# Mutations in an antibody Fv modelled against an Aminiphilus cell division protein

The target was a cell division protein from Aminiphilus, possibly a single domain of it.

Target sequence: MDERTYETLVLGTRLFIDLWSVKGFVPVNCEHPEDVRTVWSRLVEERVAFILVEEGWFERLPHPVKQRIHHMGRPVWVPFPDMKLRED

Starting Fv (heavy chain H: and light chain L:, each numbered sequentially; target residues carry no prefix): VH: QVQLVESGGGVVQPGRSLRLSCAASGFTFSDYGMHWVRQAPGKGLEWVAIIQPFDDSKYYADSVKGRFTISRDNSKNTLHLQMNSLRAEDTAIYYCARATVYSEDYKVSYFMGVWGQGTTVTVSS VL: QSVLTQPPSVSEAPRQRVTISCSGSSSNIGNYGVNWYQQFPGKAPKLLIYYNNRRASGVSDRFSGSKSGTSASLAISGLQSEDEAYYYCAAGGGNIFRTVFGGGTKLTVL

A model of the two together, with the target as the first chain:
């Protein structure tokens, strides 16, 4: 009956999630990628369509997590460059 | 429909061991953390242990640390609690519960959104 | 005994409002979200409120939660005989992986 409202979550360092949360993305507080299992079930909820993730943070994810992500069709993880690369 | 069903309870003497199981269905078991919670006769709820997804990080209440082991078999959608060196005070109904994550407002917390119906363990001489 | 302190029992007349308190410390309620569980005799607990004031799916808006400092409160308005149960508060206990419970409060509807 109800239309689904799909979410885009945001993961990364505190600076990254603060900057992107103002655009309507939902921050997930997980500063250290090694702790991602703490929030994993939130990340894979059916309503989550995309995960916007800071590239450096994503690359530091534990290997089993990266393997799980590669085998999942959903959510779609979208890496974005490190925020410091955008300073000028 | 999400369902959790415990089994393996029984009557045992102090010092003995018992292994509990919790069969999960209706969700992707490997993506969720799982709890054990117990309730002694006529008493309140007491958290026992949690196991997280992936590398299966485990945390225990001080009252059971070193005696109980939480584990999971993701291929069979089953959670386990190995209880060694049982004491009379371990007598309780044991519930399994699915860990649910709240992650908004820059806060992360756990709560137990889905519970099984429990299995009874009695430790008596 | 229990880490969080709840009154052992509360009672109130039908259609009235009752409040159940839950008192803790900075190591639990002060730094972590508070959850409330309902348990009928012979049944498993059921989630009512998560993260201080959010109702679980299917829970009547007669139930509400709040948190202030190191204390939390569950309020039930429009009391019905079907609300007679035990109510437990819970929170993280020193870290988010550990859970501590209150001792439980028996609600009687007079």
């Amino acid at each position: 009956m109800d239309e689904r409202t799909y979410e885009t979550l945001v993961l990364g360092t505190r600076l990254f999630i603060d900057l992107w949360s103002v655009k309507g993305f939902v921050p997930v507080n997980c500063e250290h990628p090694e702790d991602v299992r703490t929030v994993w079930s939130r990340l894979v909820e059916e309503r989550v369509a995309f995960i916007l993730v800071e590239e450096g943070w994503f690359e530091r994810l534990p290997h089993p997590v990266k393997q799980r992500i590669h085998h999942m069709g959903r959510p779609v993880w979208v890496p974005f460059p490190d925020m410091k690369l955008r300073e000028d | 429909q999400v369902q959790l069903v415990e089994s393996g309870g029984g009557v045992v003497q102090p010092g003995r061991s018992l292994r509990l199981s919790c069969a999960a269905s209706g969700f992707t078991f490997s993506d969720y953390g799982m709890h054990w919670v117990r309730q002694a006769p006529g008493k309140g709820l007491e958290w026992v242990a949690i196991i997280q997804p992936f590398d299966d990080s485990k945390y225990y209440a001080d009252s059971v640390k070193g005696r109980f082991t939480i584990s999971r078999d993701n291929s069979k959608n089953t959670l386990h609690l190995q209880m060694n060196s049982l004491r009379a005070e371990d007598t309780a109904i044991y519930y399994c519960a699915r860990a649910t994550v709240y992650s908004e407002d820059y806060k992360v917390s756990y709560f137990m959104g889905v519970w099984g119906q429990g299995t009874t363990v009695t430790v008596s001489s | 005994q229990s880490v969080l302190t709840q009154p052992p029992s509360v009672s109130e007349a039908p259609r009235q409002r009752v409040t159940i308190s839950c008192s803790g410390s900075s190591s639990n309620i002060g730094n972590y979200g508070v959850n409330w569980y309902q348990q009928f005799p012979g049944k498993a607990p059921k989630l009512l409120i998560y993260y201080n004031n959010r109702r679980a799916s299917g829970v009547s808006d007669r139930f509400s939660g709040s948190k202030s400092g190191t204390s939390a409160s569950l309020a039930i308005s429009g009391l019905q005989s079907e609300d007679e149960a035990y109510y437990y508060c819970a929170a993280g206990g020193g870290n988010i992986f550990r859970t501590v419970f209150g001792g439980g409060t028996k609600l009687t509807v007079l």

All structures and binding effects described here were computed rather than measured.

## 1. H:S30->E

H:S30->E seemed to enhance affinity in the prediction. The serine, in CDR-H1, had made no consistent contact with the target, whereas the glutamate lay against the helical residue R68 and formed a salt bridge with it. Its length and negative charge probably let it join H:D31 in engaging this arginine. Elsewhere, H:P53 gained a backbone hydrogen bond to R37 and H:S103 met R42, while H:F54 left P64 and H:S57 lost its hydrogen bond to R37. This variant became the working design.

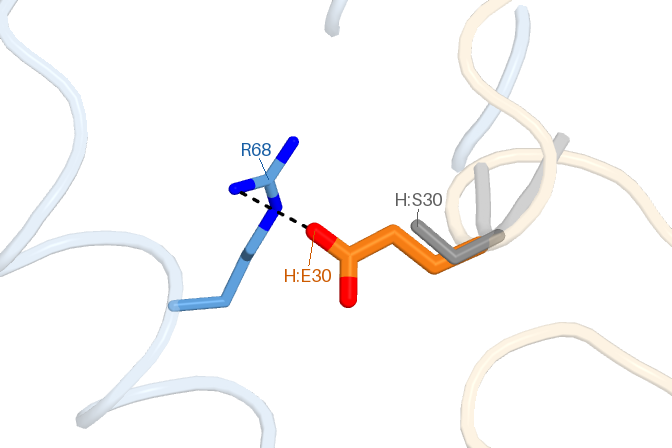
H:S30->E beside R68, with the old side chain in gray, the new one in orange and target residues in blue. Only one of the repeated predictions is pictured each time, with dashes for its possible hydrogen bonds; the text follows the consensus of the predictions, so the two can differ.

## 2. H:Y106->N

It was through H:Y106->N that the binder was next modified, and its predicted affinity fell sharply. The CDR-H3 tyrosine had rested against R14, I17 and P27, with hydrogen bonds to D18 and S21 and a backbone hydrogen bond to N29. Asparagine only grazed N29, so the small, neutral amide apparently gave up the ring's interactions without supplying a replacement. The mutation was discarded.

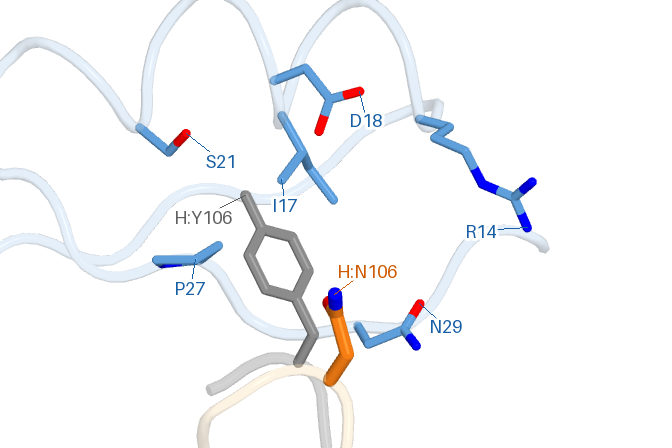
H:Y106->N with R14, I17, D18, S21, P27 and N29.

## 3. H:Y106->D

Predicted binding to the target under H:Y106->D was improved. Aspartate also gave up the tyrosine's broad contacts, but it formed a salt bridge with R14 and a hydrogen bond to N29. Nearby, H:D105 gained its own salt bridge to R14 and H:E104 met V26, although H:S103 no longer lay against R42, nor H:V108 against V39. Because aspartate and asparagine are nearly the same size, their opposite outcomes suggested that negative charge near R14 made the difference. The working design now carried H:S30->E + H:Y106->D.

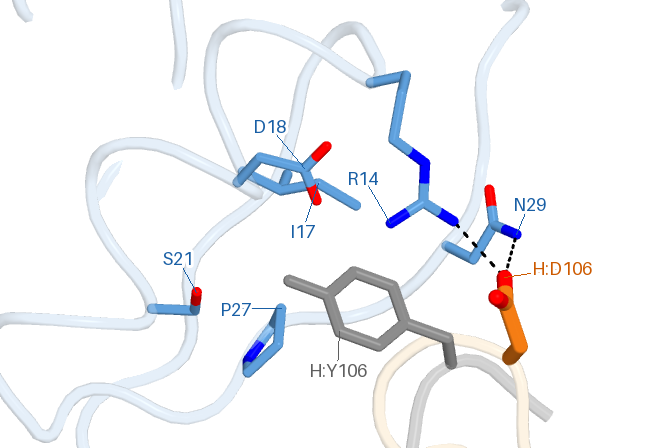
H:Y106->D with R14, I17, D18, S21, P27 and N29.

## 4. H:Y110->D

Taken alone, the H:Y110->D variant was predicted to bind far less tightly than the working design. This CDR-H3 tyrosine had covered T38 and hydrogen-bonded to its backbone. With aspartate, the complex could not be modelled reliably, so no new contacts could be assigned. A short, charged side chain was plausibly a poor substitute for a large ring against this uncharged residue, and tyrosine was kept.

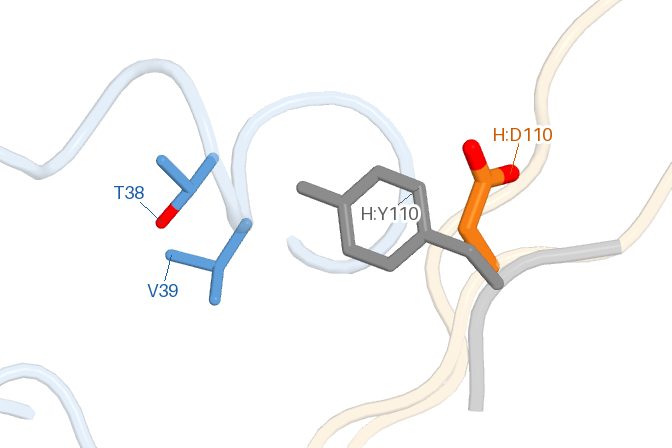
H:Y110->D laid onto the earlier design's pose, with T38 and V39.

## 5. H:D31->E

H:D31->E seemed to diminish predicted affinity greatly. The CDR-H1 aspartate had hydrogen-bonded to W40, nestled against W40 and V44, and formed a salt bridge with R68. The variant yielded no dependable binding arrangement. Glutamate retains the charge but adds a methylene group, which suggested that the site required a carboxylate at aspartate's shorter reach. The working design was unchanged.

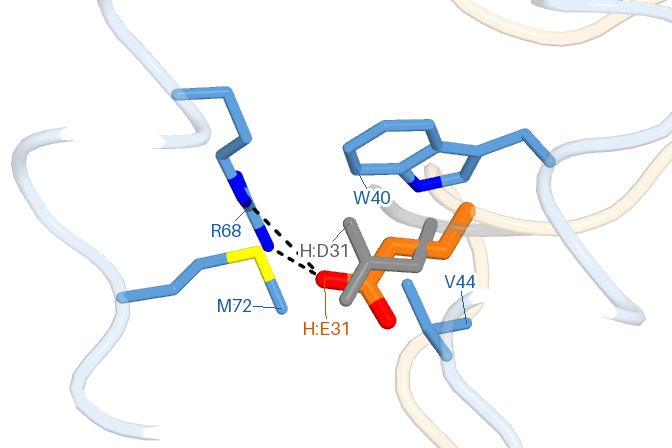
H:D31->E with W40, V44, R68 and M72.

## 6. H:V108->P

With H:V108->P, the binder's computed affinity fell steeply. Valine at this CDR-H3 position had no persistent target contact in the working design, and proline gained one with V39. However, the H:S103 backbone hydrogen bond to R42, the H:D105 salt bridge to R14 and the H:F54 contact with P64 all disappeared. Proline restricts the backbone and lacks an amide hydrogen, so it may have distorted the loop. It was not retained.

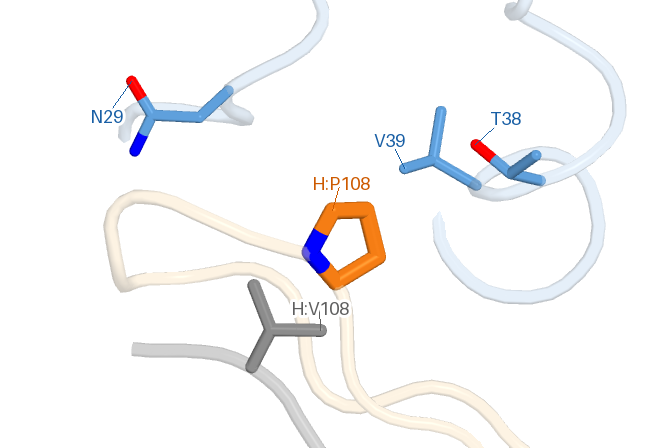
H:V108->P with N29, T38 and V39.

## 7. H:P53->F

Modelled binding under H:P53->F was severely impaired. The CDR-H2 proline had only brushed R37, while phenylalanine pressed against R37 and W40 and made a backbone hydrogen bond to R37. H:V101 and H:V108 also gained contact with T38, but H:D31 drew away from V44, H:F54 from P64 and H:D55 from close packing with R37. The added bulk, or the loss of proline's rigidity, may have displaced these neighbours. Proline stayed.

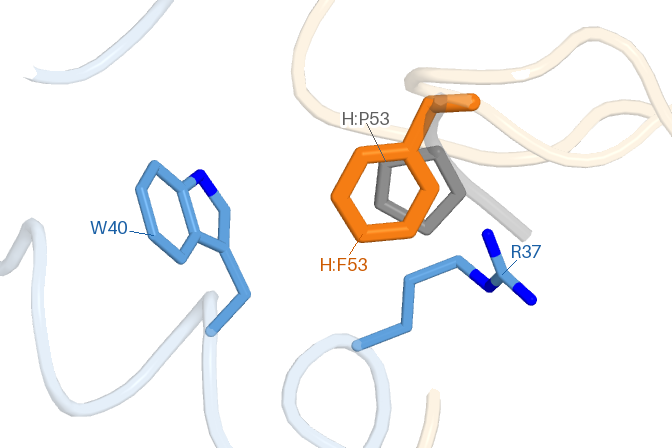
H:P53->F with R37 and W40.

## 8. H:Y110->T

On its own, the H:Y110->T variant was expected to bind much more weakly than the working design. Threonine kept no regular contact with the target, forfeiting the tyrosine's packing and hydrogen bond at T38. H:V108 now met N29 and V39, but H:S103, H:E104 and H:D105 lost interactions with R42, V26 and R14, respectively. Since a neutral replacement fared poorly as well as an acidic one, the loss of the ring was the likely common cause. The mutation was dropped.

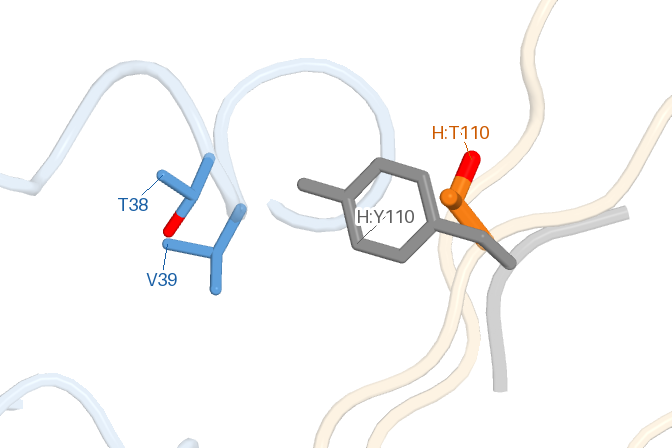
H:Y110->T with T38 and V39.

## 9. L:F97->N

L:F97->N seemed to leave predicted affinity essentially intact. The CDR-L3 phenylalanine had leaned on T38, which asparagine scarcely reached, and H:Y110 lost its hydrogen bond to the T38 backbone. Neither that bond nor the light-chain ring therefore appeared essential. With no gain predicted, the working design kept phenylalanine.

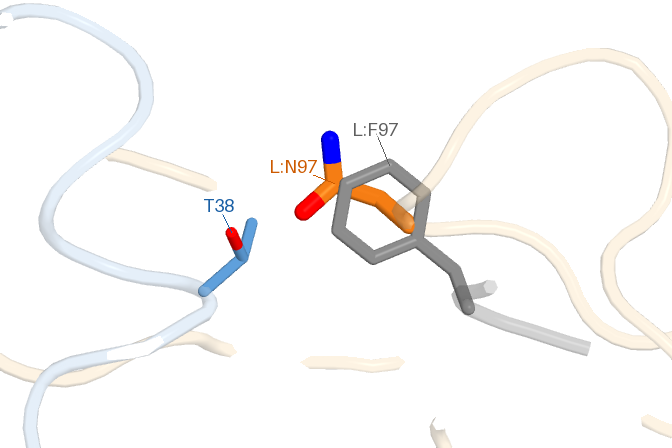
L:F97->N with T38.

## 10. L:F97->R

The binder was then modified through L:F97->R, and its predicted affinity held about steady. Arginine gave up the T38 contact and only skimmed D35, without forming a salt bridge. The H:Y110 hydrogen bond was again absent. Tolerance of such different side chains suggested that this position contributed little, and the mutation was not adopted.

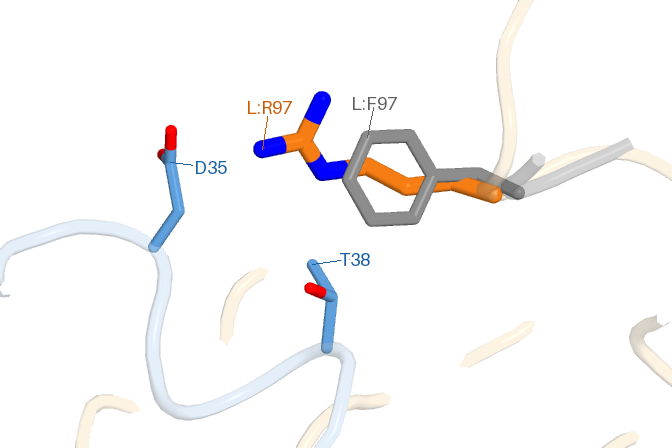
L:F97->R with D35 and T38.

## 11. H:F54->Y

Computed binding under H:F54->Y was impaired. The CDR-H2 phenylalanine had sat among the helical residues R37, W40, P64, V65 and R68. Tyrosine lost P64, kept the others and added a hydrogen bond to W40. That bond may not have repaid the cost of placing a polar hydroxyl in a site lined by nonpolar groups and arginine stems. Phenylalanine was retained.

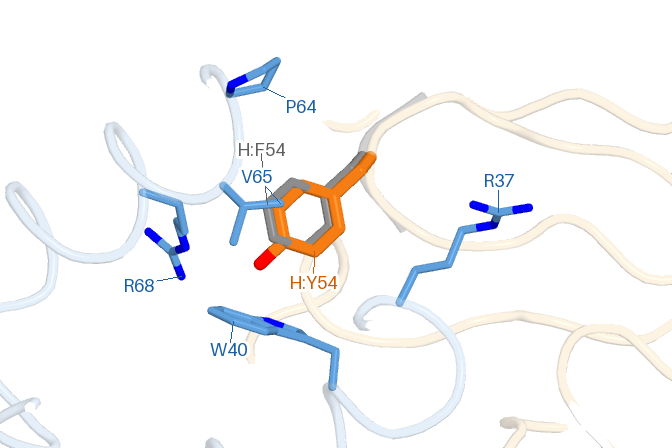
H:F54->Y with R37, W40, P64, V65 and R68.

## 12. H:D105->S

Judged by the model, the H:D105->S variant might well bind about as tightly as the working design. The CDR-H3 aspartate had formed a salt bridge with R14 and lain against the loop residue P27, but it also sat near the like-charged D18. Serine kept only the hydrogen bond between its backbone and that of P27, and H:D106 lost its bond to N29. Relief from repulsion by D18 may have offset these losses. The working design stayed as it was.

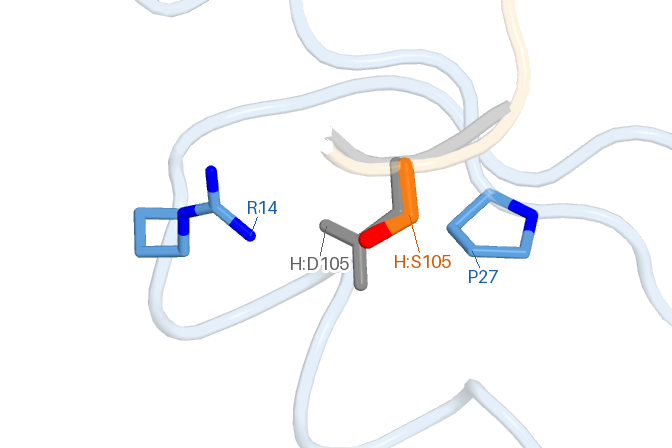
H:D105->S with R14 and P27.

## 13. H:D105->N

H:D105->N appeared to leave computed affinity much the same. Asparagine preserved both the packing and the backbone hydrogen bond at P27, and exchanged the R14 salt bridge for a hydrogen bond. As with serine, charge seemed dispensable here, perhaps because attraction to R14 came with repulsion from D18. The mutation was not carried forward.

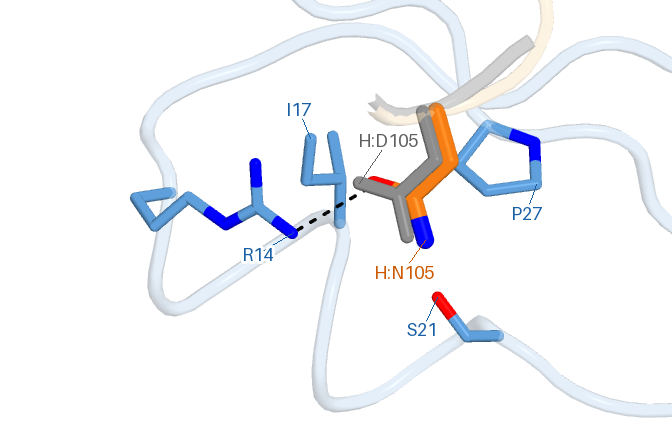
H:D105->N with R14, I17, S21 and P27.

## 14. H:D31->W

When the binder was altered through H:D31->W, its predicted affinity dropped markedly. No trustworthy placement on the target emerged. Tryptophan could not reproduce the aspartate's salt bridge with R68, and it was probably too large for the space beside W40 and V44. Aspartate remained.

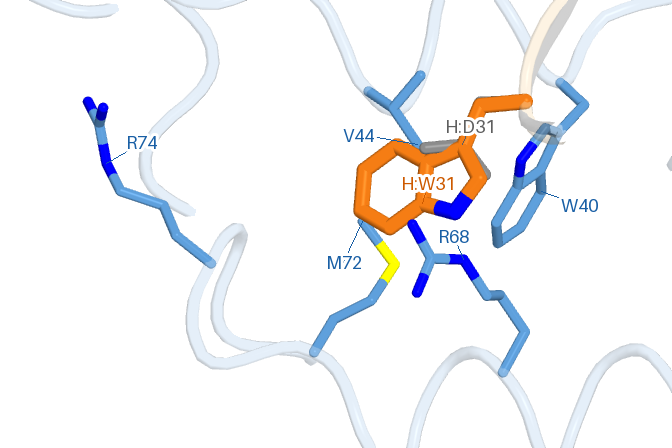
H:D31->W laid onto the earlier design's pose, with W40, V44, R68, M72 and R74.

## 15. H:V101->L

Predicted binding under H:V101->L was greatly impaired. The CDR-H3 valine had fitted against V39 and R42, with a backbone hydrogen bond to S41. The leucine complex was too uncertain for its contacts to be interpreted. Leucine is also hydrophobic, but it is longer and branches farther from the backbone, so a close fit against this helix may have been spoiled. Valine was kept.

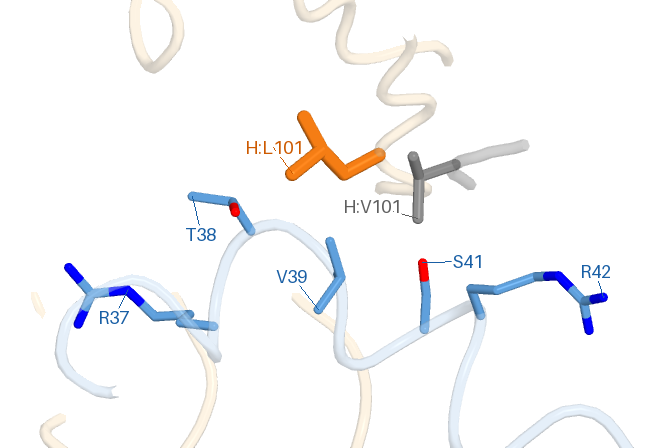
H:V101->L with R37, T38, V39, S41 and R42.

## 16. H:P53->I

Taken alone, the H:P53->I variant was computed to bind far less tightly than the working design. Where proline had hardly reached R37, isoleucine lay against both R37 and W40, and L:F97 also met R37. As with phenylalanine, H:F54 left P64 and H:D55 lost its packing with R37; here H:E104 also left V26. The repeated pattern suggested that the compact, rigid proline mattered more for positioning CDR-H2 than for touching the target. The mutation was discarded.

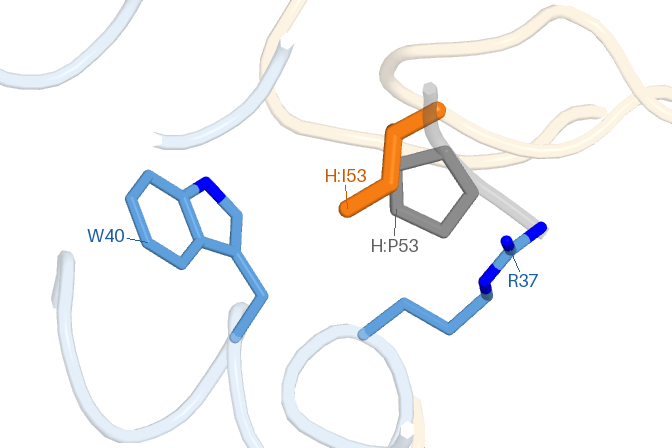
H:P53->I with R37 and W40.

## 17. H:D31->F

H:D31->F seemed to reduce predicted affinity drastically, and the variant could not be placed on the target with confidence. The ring offered neither the aspartate's hydrogen bond to W40 nor its salt bridge to R68. Every replacement tried here was larger than aspartate, consistent with a cramped site suited to a short acid. The working design was unchanged.

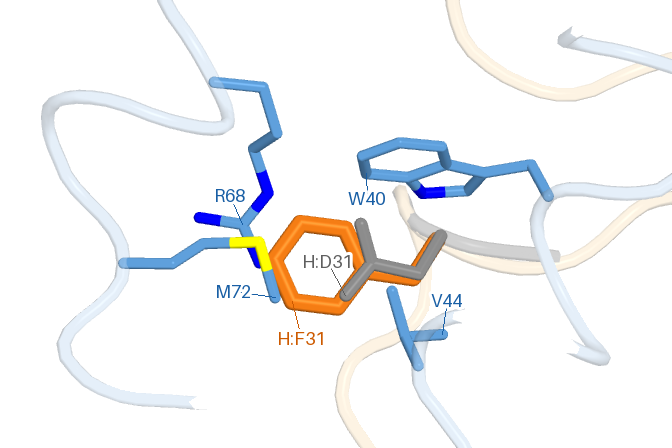
H:D31->F laid onto the earlier design's pose, with W40, V44, R68 and M72.

## The final design and what the target favored

The best design overall carried H:S30->E + H:Y106->D. It was predicted to bind far better than the starting Fv, although its interface was modelled with only moderate confidence.

Final Fv: VH: QVQLVESGGGVVQPGRSLRLSCAASGFTFEDYGMHWVRQAPGKGLEWVAIIQPFDDSKYYADSVKGRFTISRDNSKNTLHLQMNSLRAEDTAIYYCARATVYSEDDKVSYFMGVWGQGTTVTVSS VL: QSVLTQPPSVSEAPRQRVTISCSGSSSNIGNYGVNWYQQFPGKAPKLLIYYNNRRASGVSDRFSGSKSGTSASLAISGLQSEDEAYYYCAAGGGNIFRTVFGGGTKLTVL

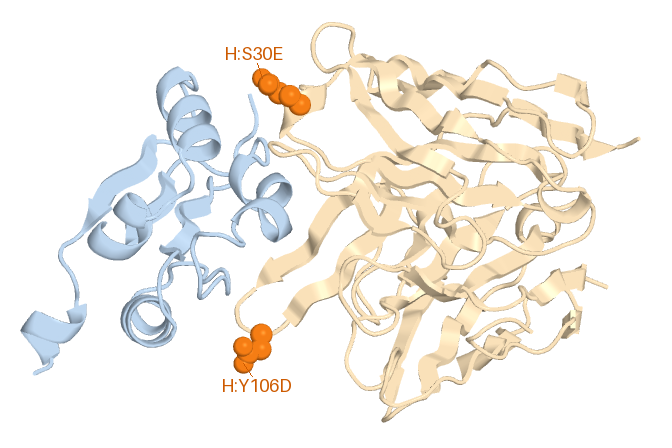
The whole final complex, with the target in pale blue, the binder in pale orange and the side chains that differ from the start as orange spheres.

The predictions favored acidic side chains facing the target's arginines: H:E30 and H:D31 at R68, and H:D106 at R14. H:D55 paired similarly with R37 but was never varied. Along the helix from R37 to V44, the preference was for a close fit, with the short H:D31 beside W40, the compact H:V101 against V39 and R42, and the large ring of H:Y110 over T38. The site between W40 and V65 favored the nonpolar ring of H:F54, probably held in place by H:P53. H:D105 and L:F97 accepted the polar replacements tried, with little predicted change.

The predictions argued against enlarging H:D31, H:P53 or H:V101, adding a hydroxyl to H:F54, shrinking H:Y110, introducing proline at H:V108, or placing a neutral amide at heavy-chain position 106. New contacts were not enough by themselves, and were best sought where they left the existing fit of the loops intact.